Antibody edits against a bacterial glyoxalase-family protein

The target is a bacterial glyoxalase/fosfomycin resistance/dioxygenase domain-containing protein.

Target sequence: MIIPNLLVTDIEKSLSFYRDILGMELVVLVSPQKDVSFEGNGAGAAFATLEWKNQNNKNNEAQSGGQIMLQTAQSLADELPIYSSENSPTPSGTIYFRGLSPEIILNKVPQNIIVKGPLQQWYGMNELYLRDPDGYIICVGIPIGNAPQ

Starting antibody Fv: VH: DVQLQESGPSLVKPSQTLSLTCSVTGDFISANVWSWIRKFPGNRLEYMGFVLAWDITGYNPSLKSRISITRDTSKNQYYLDLNSVTTEDTATYYCANSRLRYWGQGTLVTVSA VL: DIVLTQSPATLSVTPGNSVSLSCRASQSIGNSLHWYQQKSHESPRLLIKYASERESGIPSRFSGSGSGTDFTLSINSVETEDFGMYFCQQTLESIFTFGGGTKLEIK

Computed backbone of the complex, before any changes:
């Protein structure tokens, strides 16, 4: 399993996207003083972990899910001194969250963060591309069965 | 599915250290929050503490001078050490994930001379 | 520390009847209250999270209510497999606490 650790400007803003819009579950919040919380809106947090479950789950099929980590510039620099506490996010790629259904979240998605979709791809995926608060491009998608005609 | 399994001795003498191992399958120990809970005779549950990334821990204040929770990400295991045990530490010990959704089967540890 | 007080300690019920179990917190915990069932020789099983959200796979006869300091687990039409211990647990603080439990037994 691979877990992205994203540099973010404000964990509270990131939670409004990943938890409140995408429906991911909060695993843990950690403050700059190393105070641990398993609930909250992320105000003043330095680190967070969220997880999700595959929404295309069927009986007797392997279920997949994943996690994402969010970290402030100061917290990341404290852990890895090669980074600067003055760094800002500079996204240059896309992160695909397979197993999150566009249809389930679409009513929560503000129009101005939609980059592309929702759309059904010819290779059998229903996809939605979103921009998070720091400019990361997030694709959420779920299989639709056989490839569309 | 996530599965947790406790292992260790079932009998420990007073004043010794109780040491337990939790083996995790279906998830990576490095990526989550992992807990120890115990159930005393008489069905009282006590949350003992947790460990997470960078070996950040939190311990129940009633145990803070005696408890240590550590992990080994290469073995996908985490551990409980409880020092200076007494008969009051006789309990069934459980490991569990951060949301206490997945629990091990539990292991009874008796502290007796 | 947040103390959770469960009542009654023991509740005897005839299968088919409905019951309510109480949990009271020593301070307001919002909706950060969860309910567990533990049958003999089994590990605890999460029933209700965040006061009222039923965990996936939990029968609809289980429901939770309350907020702040007073919480209730309701079991409509108790079945024979429902007998056992029930615990409430808080997550407002990172060191969780549990209630003392309610034993649900056959009348």
């Amino acid at each position: 399993m691979i877990i992205p650790n994203l540099l973010v400007t404000d964990i509270e803003k990131s939670l409004s996207f990943y938890r409140d819009i995408l429906g991911m579950e909060l695993v843990v919040l950690v403050s700059p003083q190393k105070d641990v919380s398993f609930e909250g809106n992320g105000a003043g947090a330095a680190f967070a972990t969220l997880e999700w479950k595959n929404q295309n789950n069927k009986n007797n099929e392997a279920q997949s899910g994943g996690q994402i980590m969010l970290q402030t510039a100061q917290s990341l620099a404290d852990e890895l001194p090669i980074y600067s506490s003055e760094n800002s996010p500079t996204p240059s790629g896309t992160i695909y969250f397979r197993g999150l259904s566009p249809e389930i979240i679409l009513n929560k998605v503000p129009q101005n963060i939609i980059v592309k979709g929702p759309l059904q791809q010819w290779y059998g995926m229903n996809e939605l591309y979103l921009r998070d608060p720091d400019g990361y491009i997030i694709c959420v998608g779920i299989p639709i069965g056989n490839a569309p005609q | 599915d996530v599965q947790l399994q406790e292992s260790g001795p079932s009998l420990v003498k007073p004043s010794q250290t109780l040491s337990l191992t939790c083996s995790v399958t279906g998830d990576f120990i490095s990526a989550n929050v992992w807990s120890w809970i115990r159930k005393f005779p008489g069905n009282r549950l006590e949350y003992m503490g947790f460990v997470l990334a960078w070996d950040i821990t939190g311990y129940n204040p009633s145990l803070k001078s005696r408890i240590s929770i550590t992990r080994d990400t290469s073995k996908n295991q985490y551990y409980l050490d409880l020092n200076s045990v007494t008969t009051e530490d006789t309990a069934t010990y459980y490991c569990a994930n951060s949301r206490l959704r997945y629990w091990g089967q539990g292991t009874l540890v008796t502290v007796s001379a | 520390d947040i103390v959770l007080t469960q009542s009654p300690a023991t509740l005897s019920v005839t299968p088919g009847n409905s019951v309510s179990l109480s949990c009271r917190a020593s301070q307001s915990i919002g909706n950060s209250l969860h309910w567990y069932q533990q049958k003999s020789h089994e590990s605890p099983r999460l029933l209700i999270k965040y006061a009222s959200e039923r965990e996936s796979g939990i029968p609809s006869r289980f429901s939770g209510s309350g907020s702040g300091t007073d919480f209730t687990l309701s079991i409509n039409s108790v079945e024979t497999e429902d007998f056992g211990m029930y615990f409430c647990q808080q997550t407002l603080e990172s060191i969780f606490t549990f209630g003392g439990g309610t034993k649900l037994e056959i009348k």

Each chain is numbered sequentially, with H: marking heavy-chain residues, L: light-chain residues and no prefix the target's. The structures here are predicted, and every statement about binding is computed from them rather than measured.

1. We begin with H:F28K, which is predicted to weaken binding greatly. In the parent, our starting design, this CDR-H1 phenylalanine rests against M1. Lysine trades the ring for a flexible, charged chain, probably a poor partner for methionine. The mutant cannot be placed reliably on the target, though, so we cannot see its contacts.

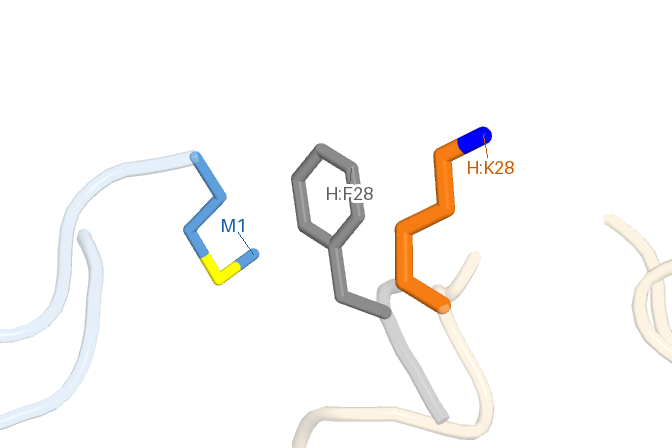
H:F28K beside target M1, with the old side chain in gray, the new one in orange and target residues in blue. The close-ups each come from a single predicted structure, whose polar contacts are dashed; the text goes by what most predictions agree on, which may be fewer bonds.

2. With L:T91N, we expect a much weaker binder. The CDR-L3 threonine hydrogen-bonds to E39. Asparagine can also donate hydrogen bonds, but its amide has a different reach and shape, so polarity alone may not suffice. Again the modelled arrangement is too uncertain to read.

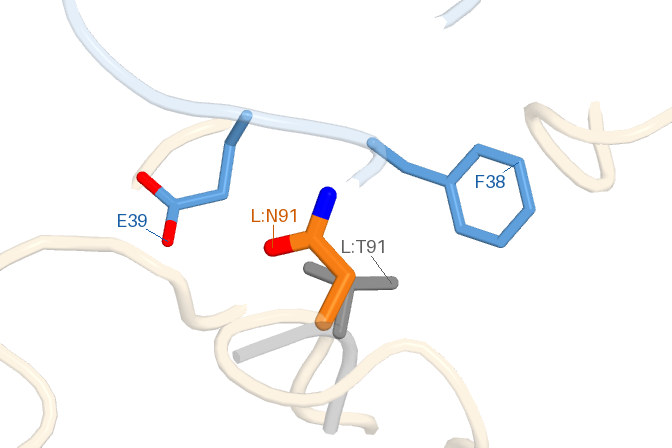
L:T91N with target F38 and E39.

3. H:S98Y leaves predicted binding about the same. In CDR-H3, serine only grazes V27, whereas tyrosine lies against it. Meanwhile, framework residue L:K49 loses its salt bridge to E25. The two changes may offset each other, and we keep the parent.

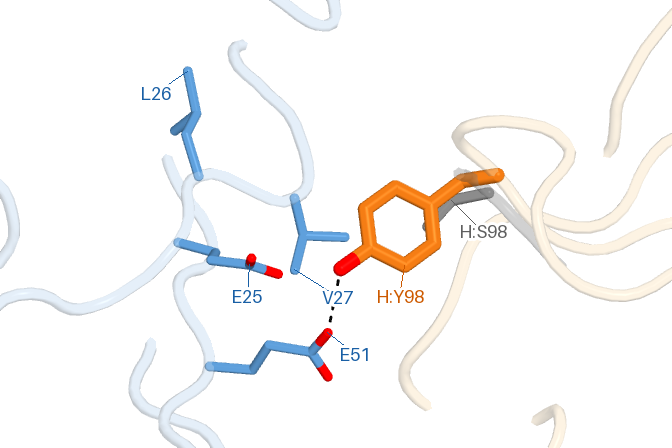
H:S98Y near target E25, L26, V27 and E51.

4. Next door, H:R99K is predicted to strengthen binding. Lysine keeps both arginine's positive charge and its hydrogen bond to the L26 backbone. Elsewhere, H:R101 no longer sits close to the similarly charged K53, while the salt bridge from L:K49 to E25 disappears. Less repulsion might help, but the contacts do not settle the cause. This mutant becomes the parent.

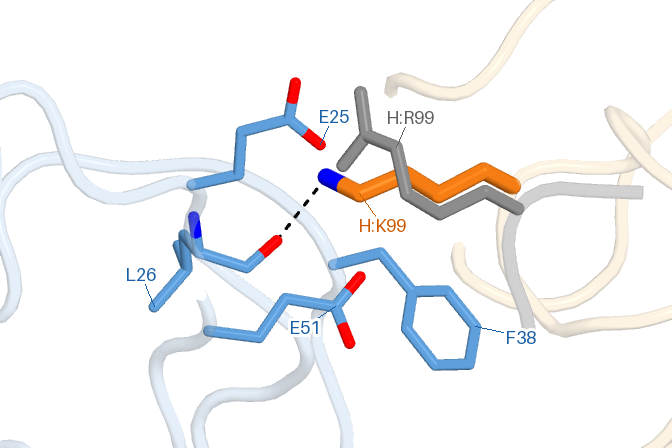
H:R99K among target E25, L26, F38 and E51.

5. Together, H:A31V and L:T91I are expected to give a weaker binder. In CDR-H1, valine touches I3, but the backbone hydrogen bond that alanine made to Q67 is gone. Isoleucine has no hydroxyl to offer E39 and hardly reaches it. H:K99 gains contact with F38, including a hydrogen bond to its backbone, apparently without making up the loss. We cannot divide the blame between the edits.

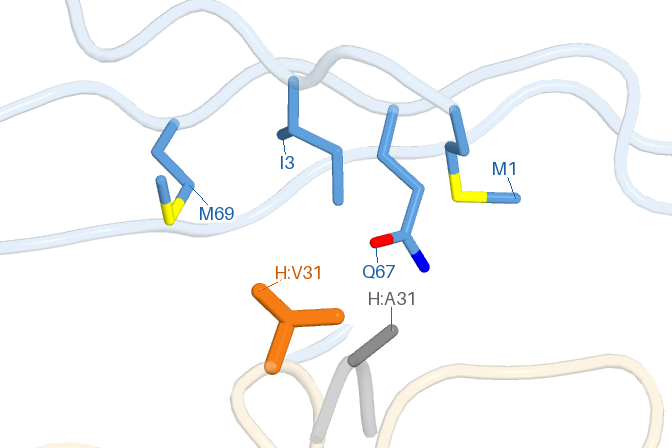
H:A31V with target M1, I3, Q67 and M69.

6. On its own, L:T91F is predicted to weaken binding. The ring lies against E39 but cannot replace threonine's hydrogen bond. L:S32 also loses its bond to E39, H:A31 its bond to Q67, and H:L52 its contact with V28. H:I56 now meets K34 and the L:K49 salt bridge returns, but H:R101 is again near K53. In this parent, the bulky ring seems to unsettle the wider interface.

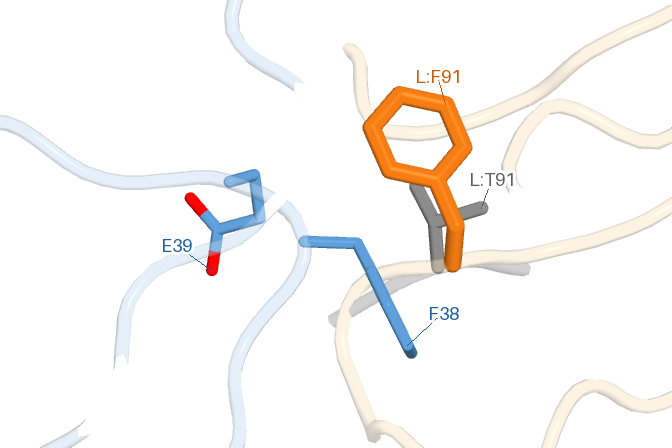
L:T91F next to target F38 and E39.

7. The mutant carrying H:L52Y and L:S94R is expected to be a weaker binder. In CDR-H2, tyrosine preserves leucine's contact with V28 and adds a hydrogen bond to T49. In CDR-L3, serine bonded to the V36 backbone and sat against F38, while the much longer arginine only brushes them. H:W54 also loses its hydrogen bond to E79. The losses plausibly outweigh the gain, though neither edit is tested alone.

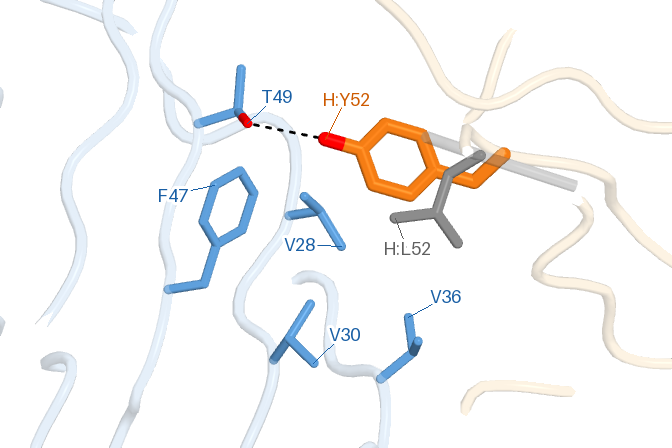
H:L52Y amid target V28, V30, V36, F47 and T49.

8. For H:A31S, predicted binding is essentially unchanged. The hydrogen bond to Q67 comes from the antibody's backbone, so serine makes it just as alanine does. H:R101 moves back near K53 with no evident penalty, which makes us cautious about crediting repulsion for earlier outcomes. Alanine stays.

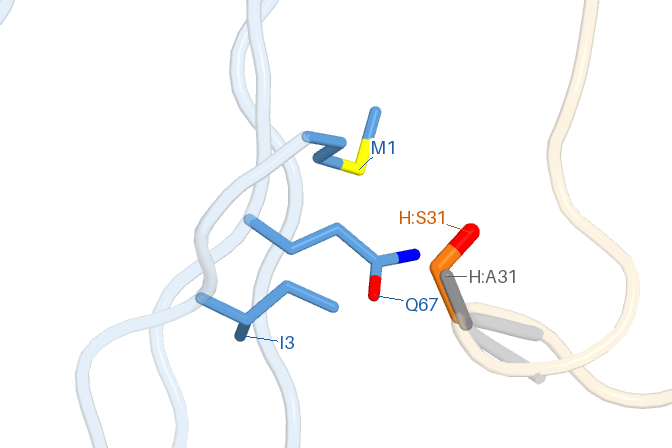
H:A31S near target M1, I3 and Q67.

9. Combining H:D27G with L:K49R makes little difference to predicted binding. Neither aspartate nor glycine at that CDR-H1 position has a lasting contact with the target. Arginine forms the salt bridge to E25 that the parent's lysine lacks. The charges suit each other, but the pair of edits brings no net benefit and is not kept.

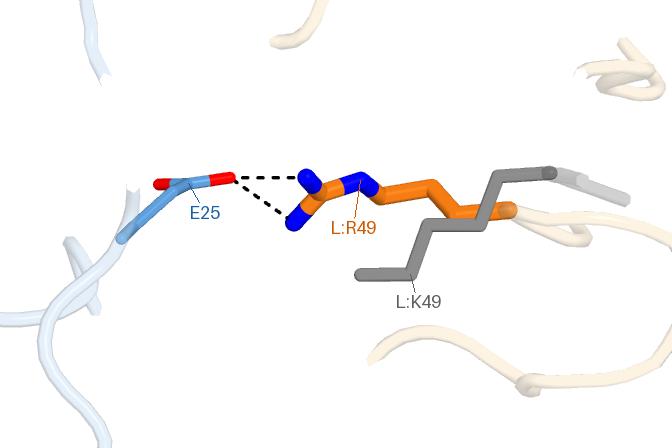
L:K49R with target E25.

10. L:F96H is expected to make a weaker binder. Both rings contact F38 from CDR-L3, but histidine is smaller and more polar, and probably a poorer match for that nonpolar surface. Nearby, L:S94 loses its hydrogen bond to the V36 backbone.

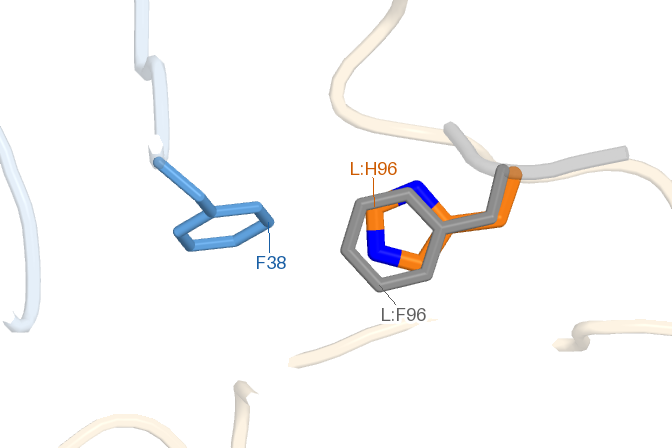
L:F96H beside target F38.

11. At the same position, L:F96I is predicted to weaken binding. Isoleucine still contacts F38, but the antibody shifts on the target: H:W54 meets Q71, H:I56 meets K34, and H:A31 lets go of Q67. Taken with histidine, this suggests that the site prefers a ring that is both large and nonpolar.

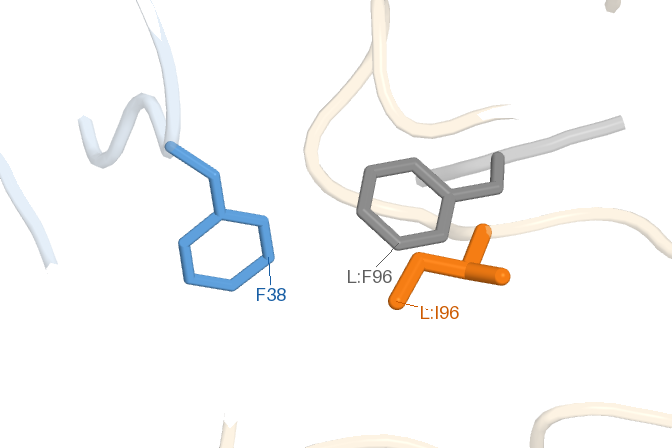
L:F96I beside target F38.

12. With H:W54R and L:T91S, we expect binding much like the parent's. The CDR-H2 tryptophan lies against F47 and E79 and hydrogen-bonds to the latter. Arginine touches both too, now with a salt bridge to E79. Serine retains a hydroxyl and the bond to E39. Each replacement seems to do its predecessor's job, although opposing effects could cancel. The parent stands.

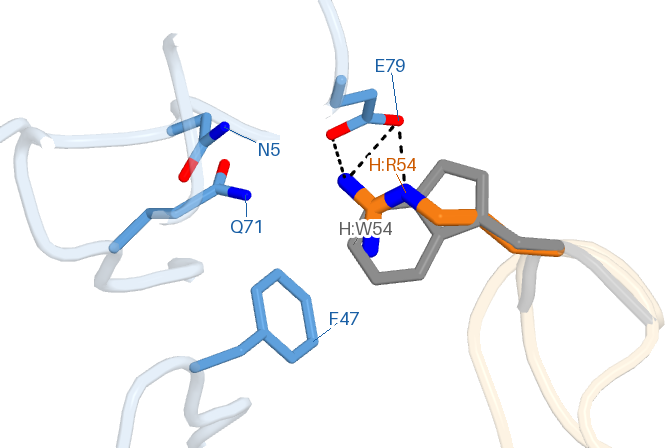
H:W54R among target N5, F47, Q71 and E79.

13. H:A53R is expected to be a stronger binder. This CDR-H2 alanine makes no stable contact, whereas arginine stretches along F47 and M69 and forms a salt bridge with E79. That likely suits a patch with nonpolar surface beside an acid, and this time the tryptophan remains alongside. H:L52 also reaches V36 and H:Y102 hydrogen-bonds to K53, while H:A31 and L:S94 lose their bonds to Q67 and V36. We carry this mutant forward as the parent.

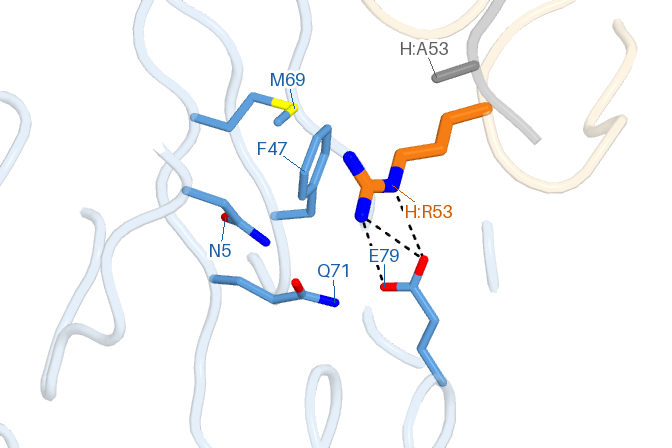
H:A53R among target N5, F47, M69, Q71 and E79.

14. We return to L:T91F, and in this parent predicted binding hardly moves. The ring again touches E39 without threonine's hydrogen bond. L:E55 gains a salt bridge to K53, and H:R53 loses contact with M69. The new bridge or the added grip of CDR-H2 may compensate, so an edit's cost can depend on its background. Threonine stays.

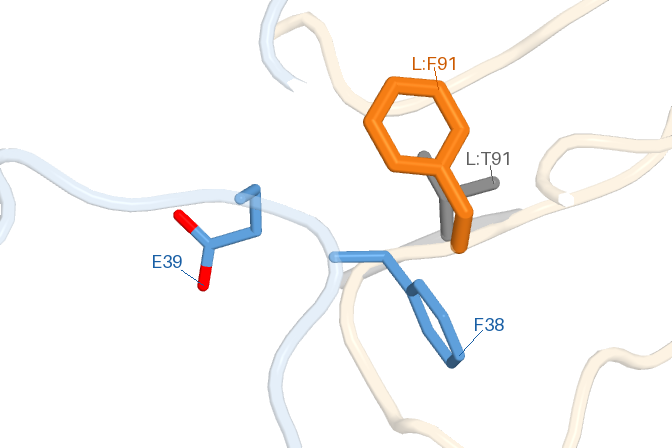
L:T91F with target F38 and E39.

15. The pair H:I56L and L:I29V is predicted to strengthen binding. In CDR-H2, isoleucine contacts K34, while leucine, branching farther from the backbone, reaches V36 as well. The CDR-L1 position has no persistent contact before or after, although L:S32 in that loop now settles against E39. H:R53 no longer touches M69, and H:Y102 loses its bond to K53. Leucine offers the more direct explanation, but an indirect effect of valine is possible. Both edits enter the parent.

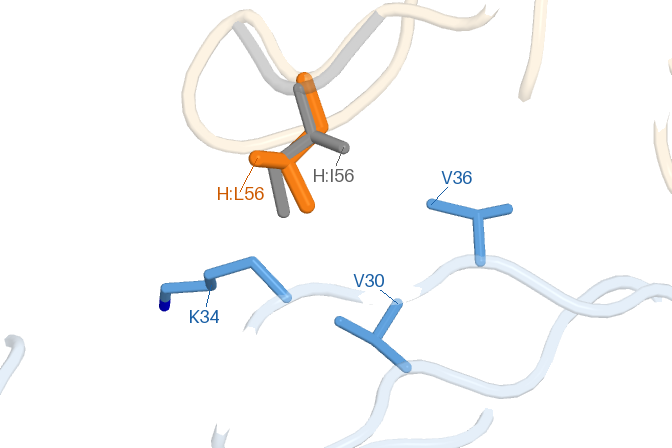
H:I56L near target V30, K34 and V36.

16. L:E53T has no appreciable effect on predicted binding. It removes a negative charge from CDR-L2, but neither side chain engages the target consistently, which probably explains the indifference. We keep the parent.

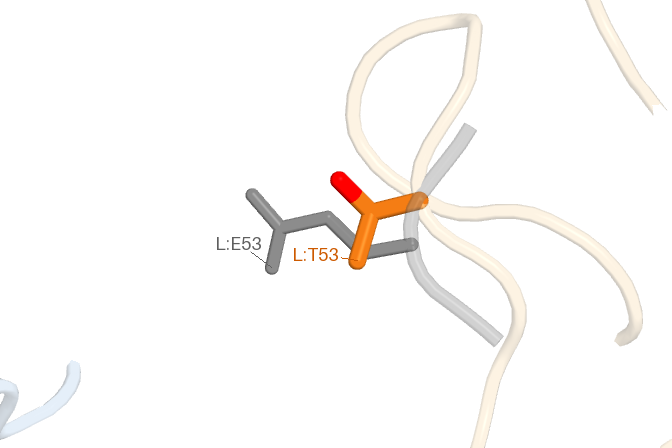
L:E53T, with no target residue close enough to be drawn.

The best design overall is mutant 15, carrying H:A53R, H:I56L, H:R99K and L:I29V. Its interface is modelled with confidence, and it is expected to be a much stronger binder than the starting antibody.

Final sequence: VH: DVQLQESGPSLVKPSQTLSLTCSVTGDFISANVWSWIRKFPGNRLEYMGFVLRWDLTGYNPSLKSRISITRDTSKNQYYLDLNSVTTEDTATYYCANSKLRYWGQGTLVTVSA VL: DIVLTQSPATLSVTPGNSVSLSCRASQSVGNSLHWYQQKSHESPRLLIKYASERESGIPSRFSGSGSGTDFTLSINSVETEDFGMYFCQQTLESIFTFGGGTKLEIK

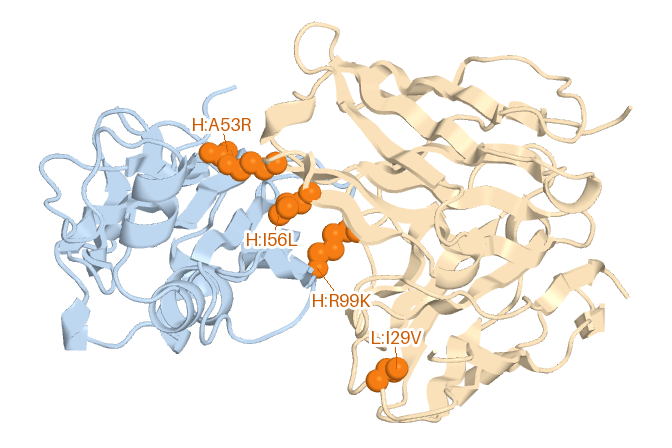
The whole final complex, with the target in pale blue, the antibody in pale orange and the side chains that differ from the start as orange spheres.

So what does this target want? The predictions favor nonpolar cover over V28, V36 and F38, supplied by H:V33, H:F50, H:L52 and L:F96, with phenylalanine preferred at that last position. H:L56 extends the cover to K34, and H:F28 supplies a ring for M1. At F47 and E79, they favor a long, positive side chain at H:53 beside H:W54, combining surface contact with a salt bridge.

The polar contacts call for suitably shaped partners. E39 takes hydrogen bonds from L:Y50 and L:T91, where a small hydroxyl-bearing side chain is the safest choice. Lysine is favored over arginine at H:99, facing the L26 backbone. In the final model, H:R101 pairs with E25 and E51, L:K49 with E25, and L:S56 and L:G57 bond to the backbone of the loop around N60, though no mutant isolates the value of these contacts.

The predictions argue against lysine at H:28, asparagine at L:91, and histidine or isoleucine at L:96. They also disfavor H:A31V with L:T91I and H:L52Y with L:S94R, and tolerate phenylalanine at L:91 in only one of the two parents tried. Added contacts often come with losses elsewhere, so we should judge each edit across the whole interface.